An arginine on a loop of the target, a DUF488 domain-containing protein, sat among acidic and aromatic side chains of the starting nanobody. All structures and outcomes here were computed rather than measured, with each effect judged by comparing predicted interfaces.

Target sequence: MLTLFTNRFQAFQCPQGVPVRITLGAPRFKLPYSLTHSVRELAPRRDYLSQPEPEFTTAYRADLDQLGPERIAARLRQITQAEGDHRLVLLCFEDLAKPGLWCHRRVFAAWWKDVTGDEVRELSPMDQQGTLI

Starting nanobody: QVQLVESGGGLVQAGGSLRLSCAASGSTSGLLEMGWYRQAPGKQRELVAAIDMDGIIDYGDFVKGRFTISRGNAKNTVYLQMNSLSVEDTAVYYCAALLLDGDNRLRFYWGQGTQVTVSS

Predicted structure:
């Protein structure tokens, strides 16, 4: 069983699930939680990182298509088995609540729904507030 | 916002060595990675080497142990030691920096490039 969410590093909290980094680099700022899992296959490649959103999206989706949903799910299930929690929260830097910002995690969520039918929900500040305290 | 200054390029005979240097200045607080890319005439720009702030290194496949990237932690400076150079290494070499900018977006910043020419 595999349940996927997305969030940013600064907003993640442990009750939400298992944090999984999907970026090329790790955050340089201090985190109040342990971040031990990384899935580099879901990070964008450097050669299109600076491209405008349409070109980035095309290239990133092509990378995901080449991996395929079954290989990605198998990789992610290794983490769910190791942690004993089926809920994975895929993390990167961008604050998607800000107007005009976009991130590959949103492209992944759309692609995953397209190819599997399963939702990947972006955890909101309201979800975080409801989970805190 | 960030400025990158490369140095150390030039003309060298095949089998020779060069060391490239790059210094980042300006707004470097969001720096995640520095590295080197190259572009030969008529070819696409390709990764040579990258090093992140934790010291994790990636090399382009063509490097095959001939080049070594290193970083001076205190100065936001990277070096590329290039050994066993061949004519195929002739290119403009660009320093690159990956930063989180003020909008929390990952962006690459590029130097002007330094020419490396390997003569047979």
């Amino acid at each position: 069983m595999l349940t996927l969410f997305t969030n940013r590093f600064q907003a993640f909290q442990c009750p939400q699930g298992v944090p999984v980094r999907i970026t090329l680099g790790a955050p340089r700022f201090k985190l109040p939680y342990s971040l031990t899992h990384s899935v580099r296959e879901l990070a964008p490649r450097r050669d299109y990182l600076s491209q405008p959103e349409p070109e980035f999206t095309t290239a990133y989706r092509a990378d995901l298509d080449q991996l395929g949903p079954e290989r990605i799910a198998a990789r992610l299930r290794q983490i769910t088995q190791a942690e004993g929690d089926h809920r994975l929260v895929l993390l990167c830097f961008e604050d998607l609540a800000k107007p005009g910002l976009w991130c590959h995690r949103r492209v992944f969520a759309a692609w995953w729904k397209d190819v599997t039918g399963d939702e990947v929900r972006e955890l909101s500040p309201m979800d975080q507030q409801g989970t805190l305290i | 916002q960030v400025q990158l200054v490369e140095s150390g390029g030039g003309l060298v005979q095949a089998g020779g060595s060069l060391r490239l240097s790059c210094a980042a200045s300006g707004s470097t607080s969001g720096l995640l990675e520095m590295g080197w890319y190259r572009q030969a005439p008529g070819k696409q720009r390709e990764l040579v080497a990258a090093i992140d702030m934790d010291g994790i290194i990636d090399y382009g496949d063509f490097v095959k142990g001939r080049f070594t990237i290193s970083r001076g932690n205190a100065k936001n400076t990277v070096y590329l030691q290039m050994n066993s150079l061949s004519v195929e290494d002739t290119a403009v070499y660009y320093c690159a920096a990956l930063l989180l900018d003020g909008d929390n977006r990952l962006r690459f910043y590029w130097g002007q490039g330094t020419q490396v020419t390997v003569s047979s």

Residues are numbered sequentially along each chain, not by an antibody scheme. That arginine, target Arg46, formed salt bridges with binder Glu33 and Asp58 and lay against Tyr37 and Phe108. Asp58 also paired with target Arg40. Binder Leu32, Leu100 and Leu106 gathered around target Phe93, while binder Leu31, Leu32 and Met53 met target Arg28. This design was the first lead, and each mutant was built on the lead of the time.

## Mutant 1: L98I/R105P/L106E

The CDR3 mutant L98I/R105P/L106E underperformed the starting design in silico. Binder Leu98 had grazed target Leu49, Arg105 had rested on target Trp102, and Leu106 on target Phe93. The mutant could not be placed with confidence. Proline restricts the backbone and glutamate is a poor partner for an aromatic face, but neither was tested alone.

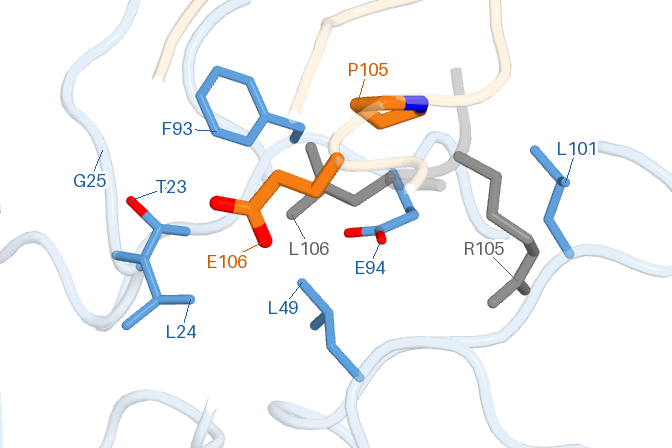
L106E and R105P near target Leu49, Phe93 and Glu94, with old side chains in gray, new ones in orange and target residues in blue. Each close-up shows one of several predicted models, with close polar atoms joined by dashes; only those that persist from model to model count as bonds in the text.

## Mutant 2: L31N/N104R/F108G

L31N/N104R/F108G was predicted to be deleterious and gave no reliable complex. In the lead, Leu31 in CDR1 made a backbone hydrogen bond to target Arg28. In CDR3, Asn104 brushed target Phe93 and Glu94, and Phe108 covered target Arg46 and Leu49. Removing that ring may have cost packing, though the other mutations could share the blame.

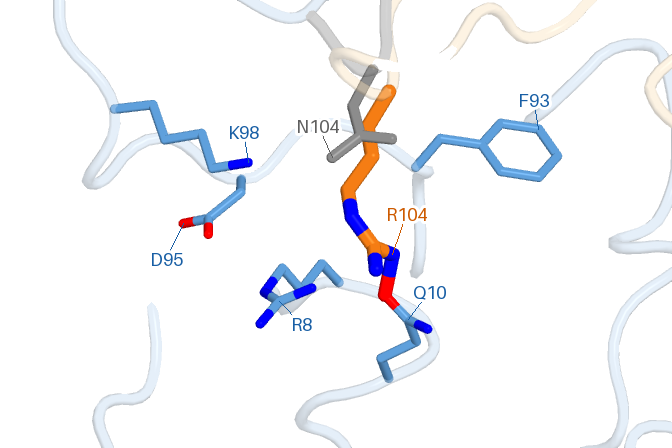
N104R with target Arg8, Gln10, Phe93, Asp95 and Lys98.

## Mutant 3: L32A

L32A, in CDR1, was predicted to be neutral and was not kept. The leucine had leaned on target Arg28 and Phe93, whereas alanine only skimmed target Gly25. Binder Leu98 settled against target Leu49, perhaps offsetting the loss.

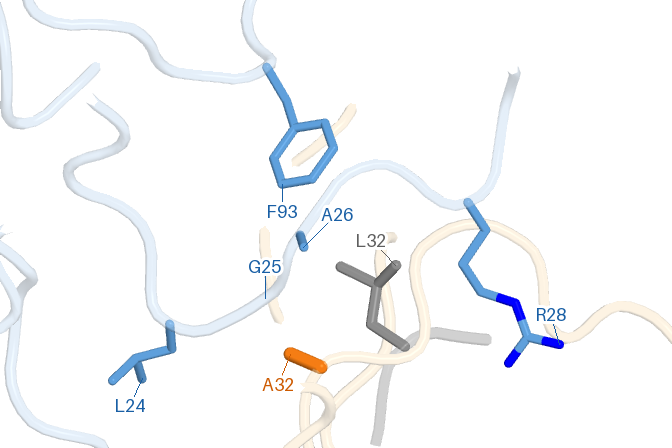
L32A among target Gly25, Ala26, Arg28 and Phe93.

## Mutant 4: S29D

S29D performed on a par with the current lead in silico, so the lead stood. Ser29 in CDR1 had scarcely reached target Arg28, and aspartate found no lasting partner, although binder Leu98 again met target Leu49. Placing an acid near an arginine did not guarantee a salt bridge.

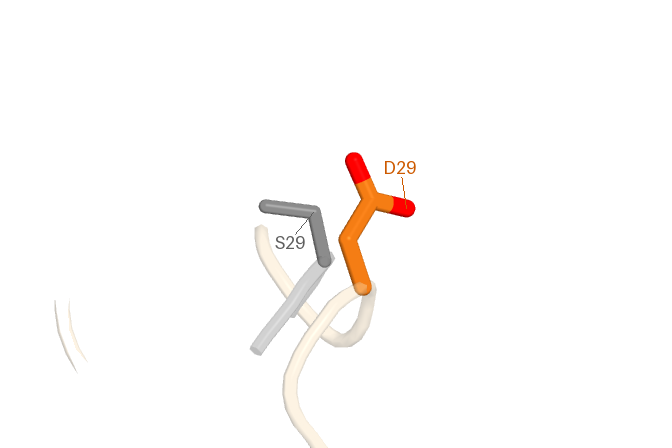
S29D, with no target residue close enough to be drawn.

## Mutant 5: L31D

L31D was predicted to destabilize the complex, and no dependable pose emerged. Binder Leu31 had bonded to target Arg28 through the backbone, which aspartate could in principle also do. That contact therefore does not explain the result.

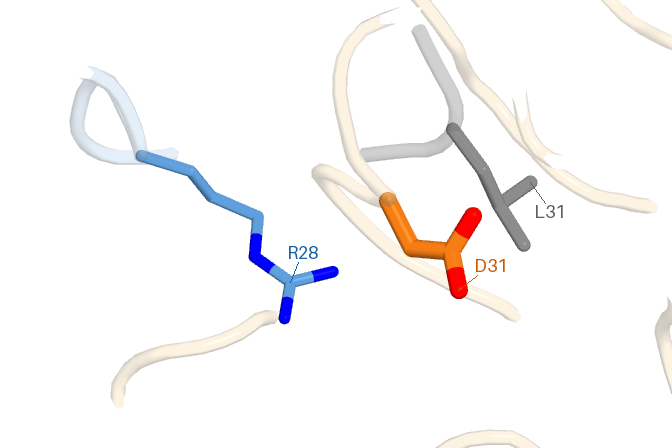
L31D beside target Arg28.

## Mutant 6: M53E

The predicted effect of M53E, in CDR2, was neutral, and methionine stayed. Glutamate preserved the packing against target Arg28 and added a salt bridge. Binder Leu31, Lys75 and Asn76 also gained contacts with that arginine, while Leu32 lost its own. The cost of stripping water from the charges may have cancelled the gains.

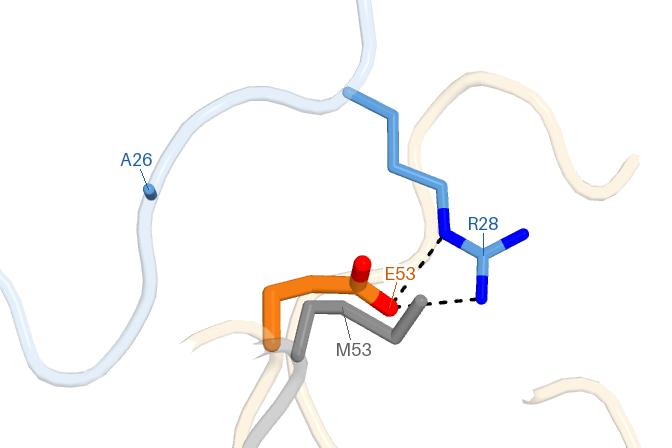
M53E near target Ala26 and Arg28, with the old binder laid onto the new pose.

## Mutant 7: D103P

With D103P, the nanobody underperformed in silico and had no trustworthy placement. Asp103 in CDR3 had made only glancing contact with target Leu101. Proline may have distorted the loop that presents the neighbouring side chains to the target.

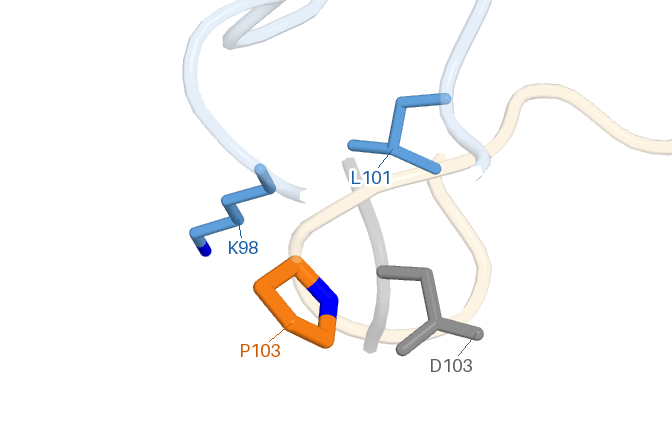
D103P near target Lys98 and Leu101, with the mutant laid onto the earlier design's pose.

## Mutant 8: E33R/D54P/I56V

E33R/D54P/I56V was predicted to be deleterious, with its binding mode left uncertain. Glu33 in CDR1 had paired with target Arg46, while Asp54 and Ile56 in CDR2 had lightly touched target Ala26 and Arg40, respectively. Setting an arginine opposite an arginine is a plausible cause, although this mutant did not isolate it.

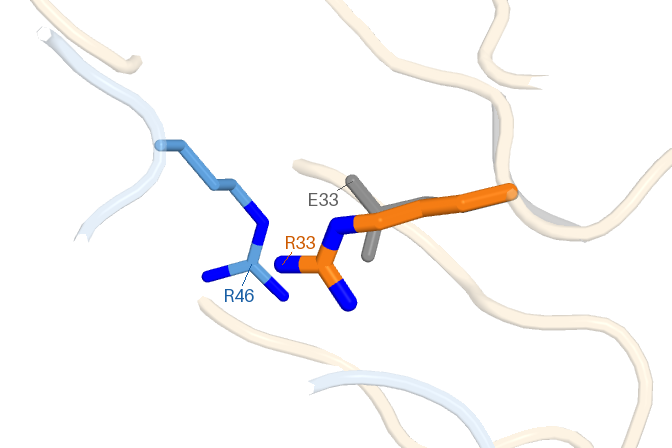
E33R and target Arg46, with the mutant laid onto the earlier design's pose.

## Mutant 9: F108E

F108E fell short of the current lead in silico and yielded no convincing pose. Binder Phe108 had lain across target Arg46 and Leu49. Glutamate might seem a match for the arginine, but it probably served poorly against the leucine's nonpolar surface.

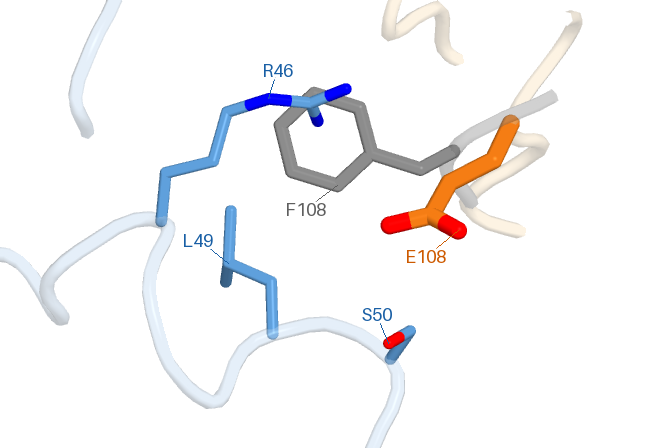
F108E with target Arg46, Leu49 and Ser50.

## Mutant 10: L31R/D54P/R105K

Together, L31R/D54P/R105K were predicted to destabilize the complex, which could not be modelled reliably. The original binder residues had bonded to target Arg28, grazed Ala26 and rested on Trp102, respectively. Charge repulsion near Arg28, a stiffened CDR2 or loss of arginine's flat end against the tryptophan could each have contributed.

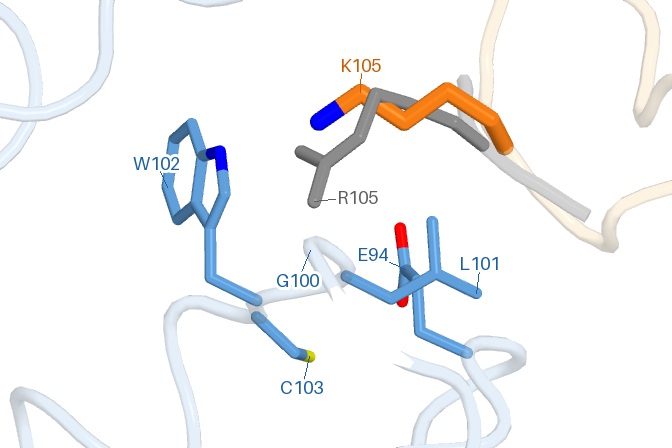
R105K near target Glu94, Leu101 and Trp102.

## Mutant 11: D54G

D54G outperformed the starting design in silico and became the current lead. Like the aspartate, glycine at this CDR2 position hardly touched target Ala26, and the changes lay elsewhere. Binder Leu32 left target Arg28, packed against Gly25 and formed a backbone-to-backbone hydrogen bond with Ala26. Framework Leu47 also reached target Arg46. Glycine's flexibility, or the removal of a charge, may have let the nanobody seat more closely.

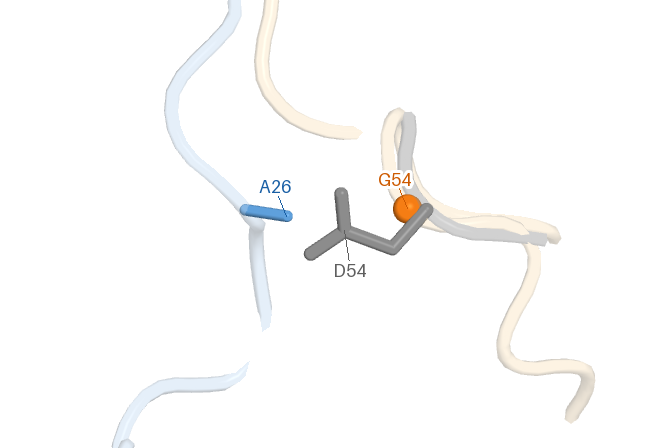
D54G beside target Ala26, with the old binder laid onto the new pose.

## Mutant 12: E33M

E33M was predicted to be strongly deleterious, leaving no credible pose. Methionine is about as long as glutamate but cannot form its salt bridge with target Arg46. This single mutation suggests that the negative charge was what mattered at binder position 33, consistent with the earlier mutant carrying E33R.

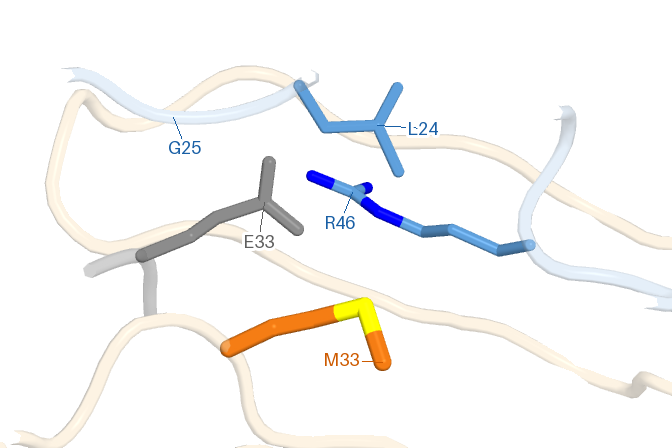
E33M with target Leu24, Gly25 and Arg46.

## Mutant 13: R107K

R107K made no appreciable difference in silico and was not adopted. Neither arginine nor lysine at this CDR3 position held a steady contact with the target, and the exchange preserved the charge.

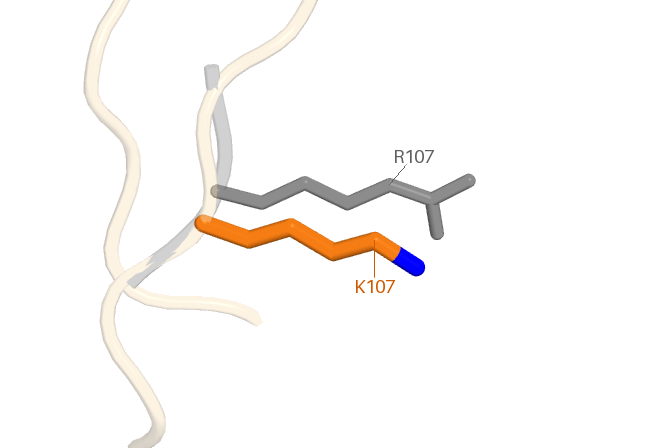
R107K, with no target residue near enough to be shown.

## Mutant 14: L32A/R107K/F108L

L32A/R107K/F108L was predicted to be strongly beneficial and became the current lead, with D54G retained. Binder Ala32 gave up target Phe93 but kept the packing on Gly25 and the backbone bond with Ala26. Lys107 had no steady partner. Leu108 only brushed target Ser50, where phenylalanine had rested on Leu49, and binder Arg105 packed against target Trp102 once more.

Smaller side chains may have allowed a closer fit, but the contacts do not fully explain so large a gain. L32A had been neutral on the starting design, R107K was neutral alone, and F108L was never isolated, so the credit belongs to the combination.

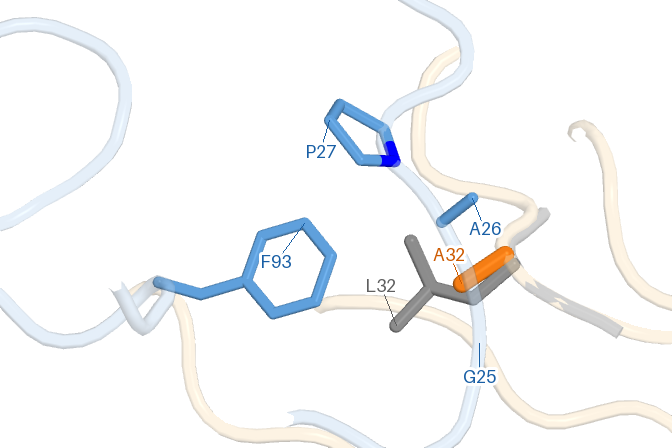
L32A with target Gly25, Ala26, Pro27 and Phe93.

## Mutant 15: A32H/N104D/L108F

A32H/N104D/L108F underperformed the current lead by a wide margin in silico and could not be positioned confidently. Binder Ala32 had fitted against target Gly25 and Ala26, Asn104 against target Phe93, and Leu108 near target Ser50. Histidine may have crowded the target loop, and aspartate brought charge beside an aromatic ring. Their effects cannot be separated from the return of Phe108.

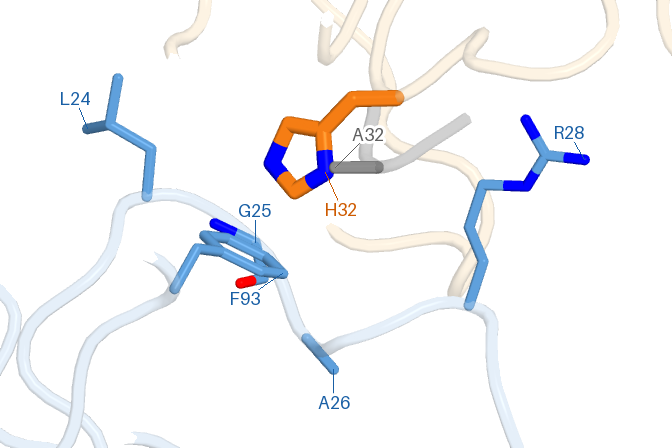
A32H among target Leu24, Gly25, Ala26, Arg28 and Phe93.

## Mutant 16: A32W

A32W was predicted to destabilize the complex severely, and no reliable pose remained. Alanine and leucine had both allowed binder position 32 to bond with the backbone of target Ala26. A large, rigid indole probably could not fit so close to that loop.

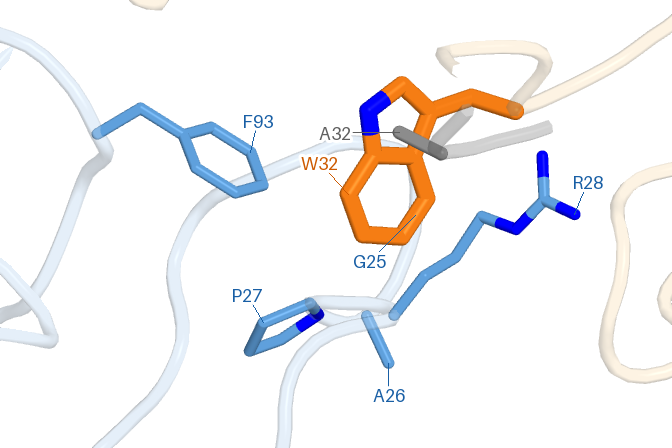
A32W near target Gly25, Ala26, Pro27, Arg28 and Phe93.

## Mutant 17: D52Q

D52Q, in CDR2, greatly underperformed in silico. Asp52 had formed a salt bridge with target Arg21 and nestled against Gly25 and Ala26. Glutamine instead made a hydrogen bond to the backbone of target Leu24. Binder Ala32 also lost its hold on target Gly25 and Ala26, and binder Leu47 left target Arg46. The short, charged side chain apparently helped position a wider part of the interface.

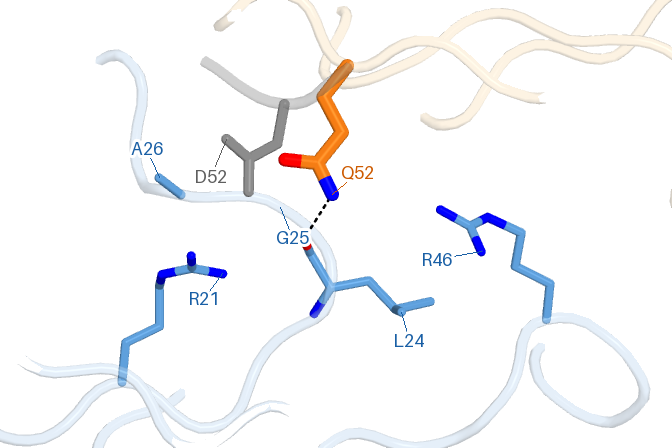
D52Q with target Arg21, Leu24, Gly25, Ala26 and Arg46.

## Mutant 18: A32G/G54P/L100I

The prediction for A32G/G54P/L100I was strongly deleterious, with no dependable complex. Binder Ala32 had sat on target Gly25 and bonded with Ala26, Gly54 had skimmed target Ala26, and Leu100 had pressed on target Phe93. Losing a methyl group, constraining CDR2 or moving a side-chain branch could each have spoiled the fit.

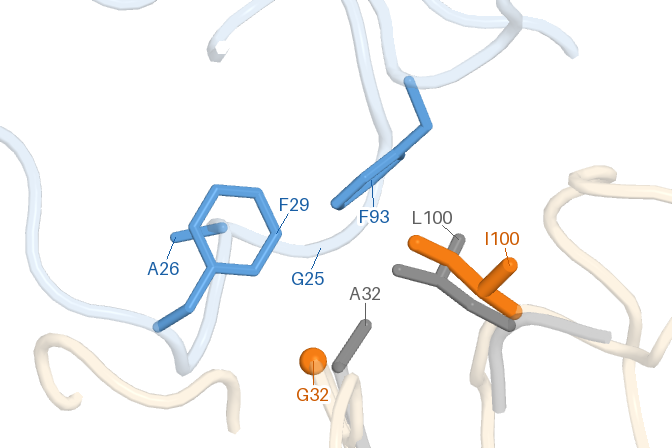
A32G and L100I with target Gly25, Ala26, Phe29 and Phe93.

## The final lead and what the target favors

The best design was mutant 14, which carried L32A/D54G/R107K/F108L relative to the start. It far outperformed the starting nanobody in silico, and its interface was predicted with moderate confidence.

Final nanobody: QVQLVESGGGLVQAGGSLRLSCAASGSTSGLAEMGWYRQAPGKQRELVAAIDMGGIIDYGDFVKGRFTISRGNAKNTVYLQMNSLSVEDTAVYYCAALLLDGDNRLKLYWGQGTQVTVSS

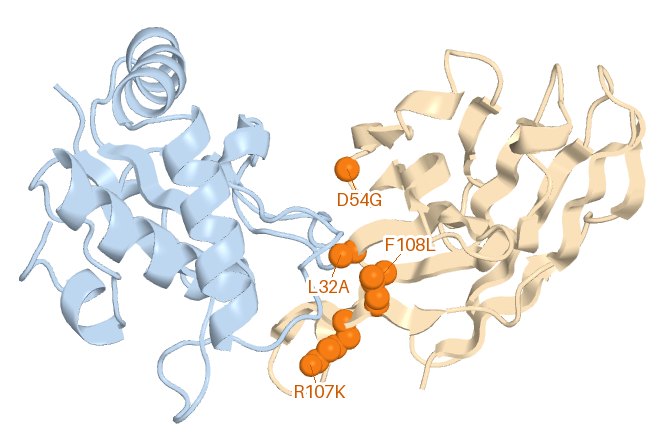
The final complex, with the target in pale blue, the binder in pale orange and side chains that differ from the start as orange spheres.

The predictions favor acidic binder residues facing the target's arginines: Glu33 for Arg46, Asp52 for Arg21, and Asp58 for Arg40 and Arg46. Single mutations support Glu33 and Asp52, whereas the case for Asp58 rests on contacts alone. They also favor glycine at binder position 54 and, alongside Lys107 and Leu108, alanine at 32, close against target Gly25 and Ala26. In CDR3, the modelled interface uses nonpolar Leu100 and Leu106, with Asn104, around target Phe93, and Arg105 against target Glu94 and Trp102, although these positions were only mutated in combinations.

The predictions argue against removing the charge at binder position 33 or 52, placing a bulky ring at 32, or introducing an acid at 31 or 108. Every mutant with a new proline in CDR2 or CDR3 also underperformed, though only D103P was tested alone. Extra acids near target Arg28 brought no predicted gain, so what appears to suit this site is a close fit that preserves the established salt bridges.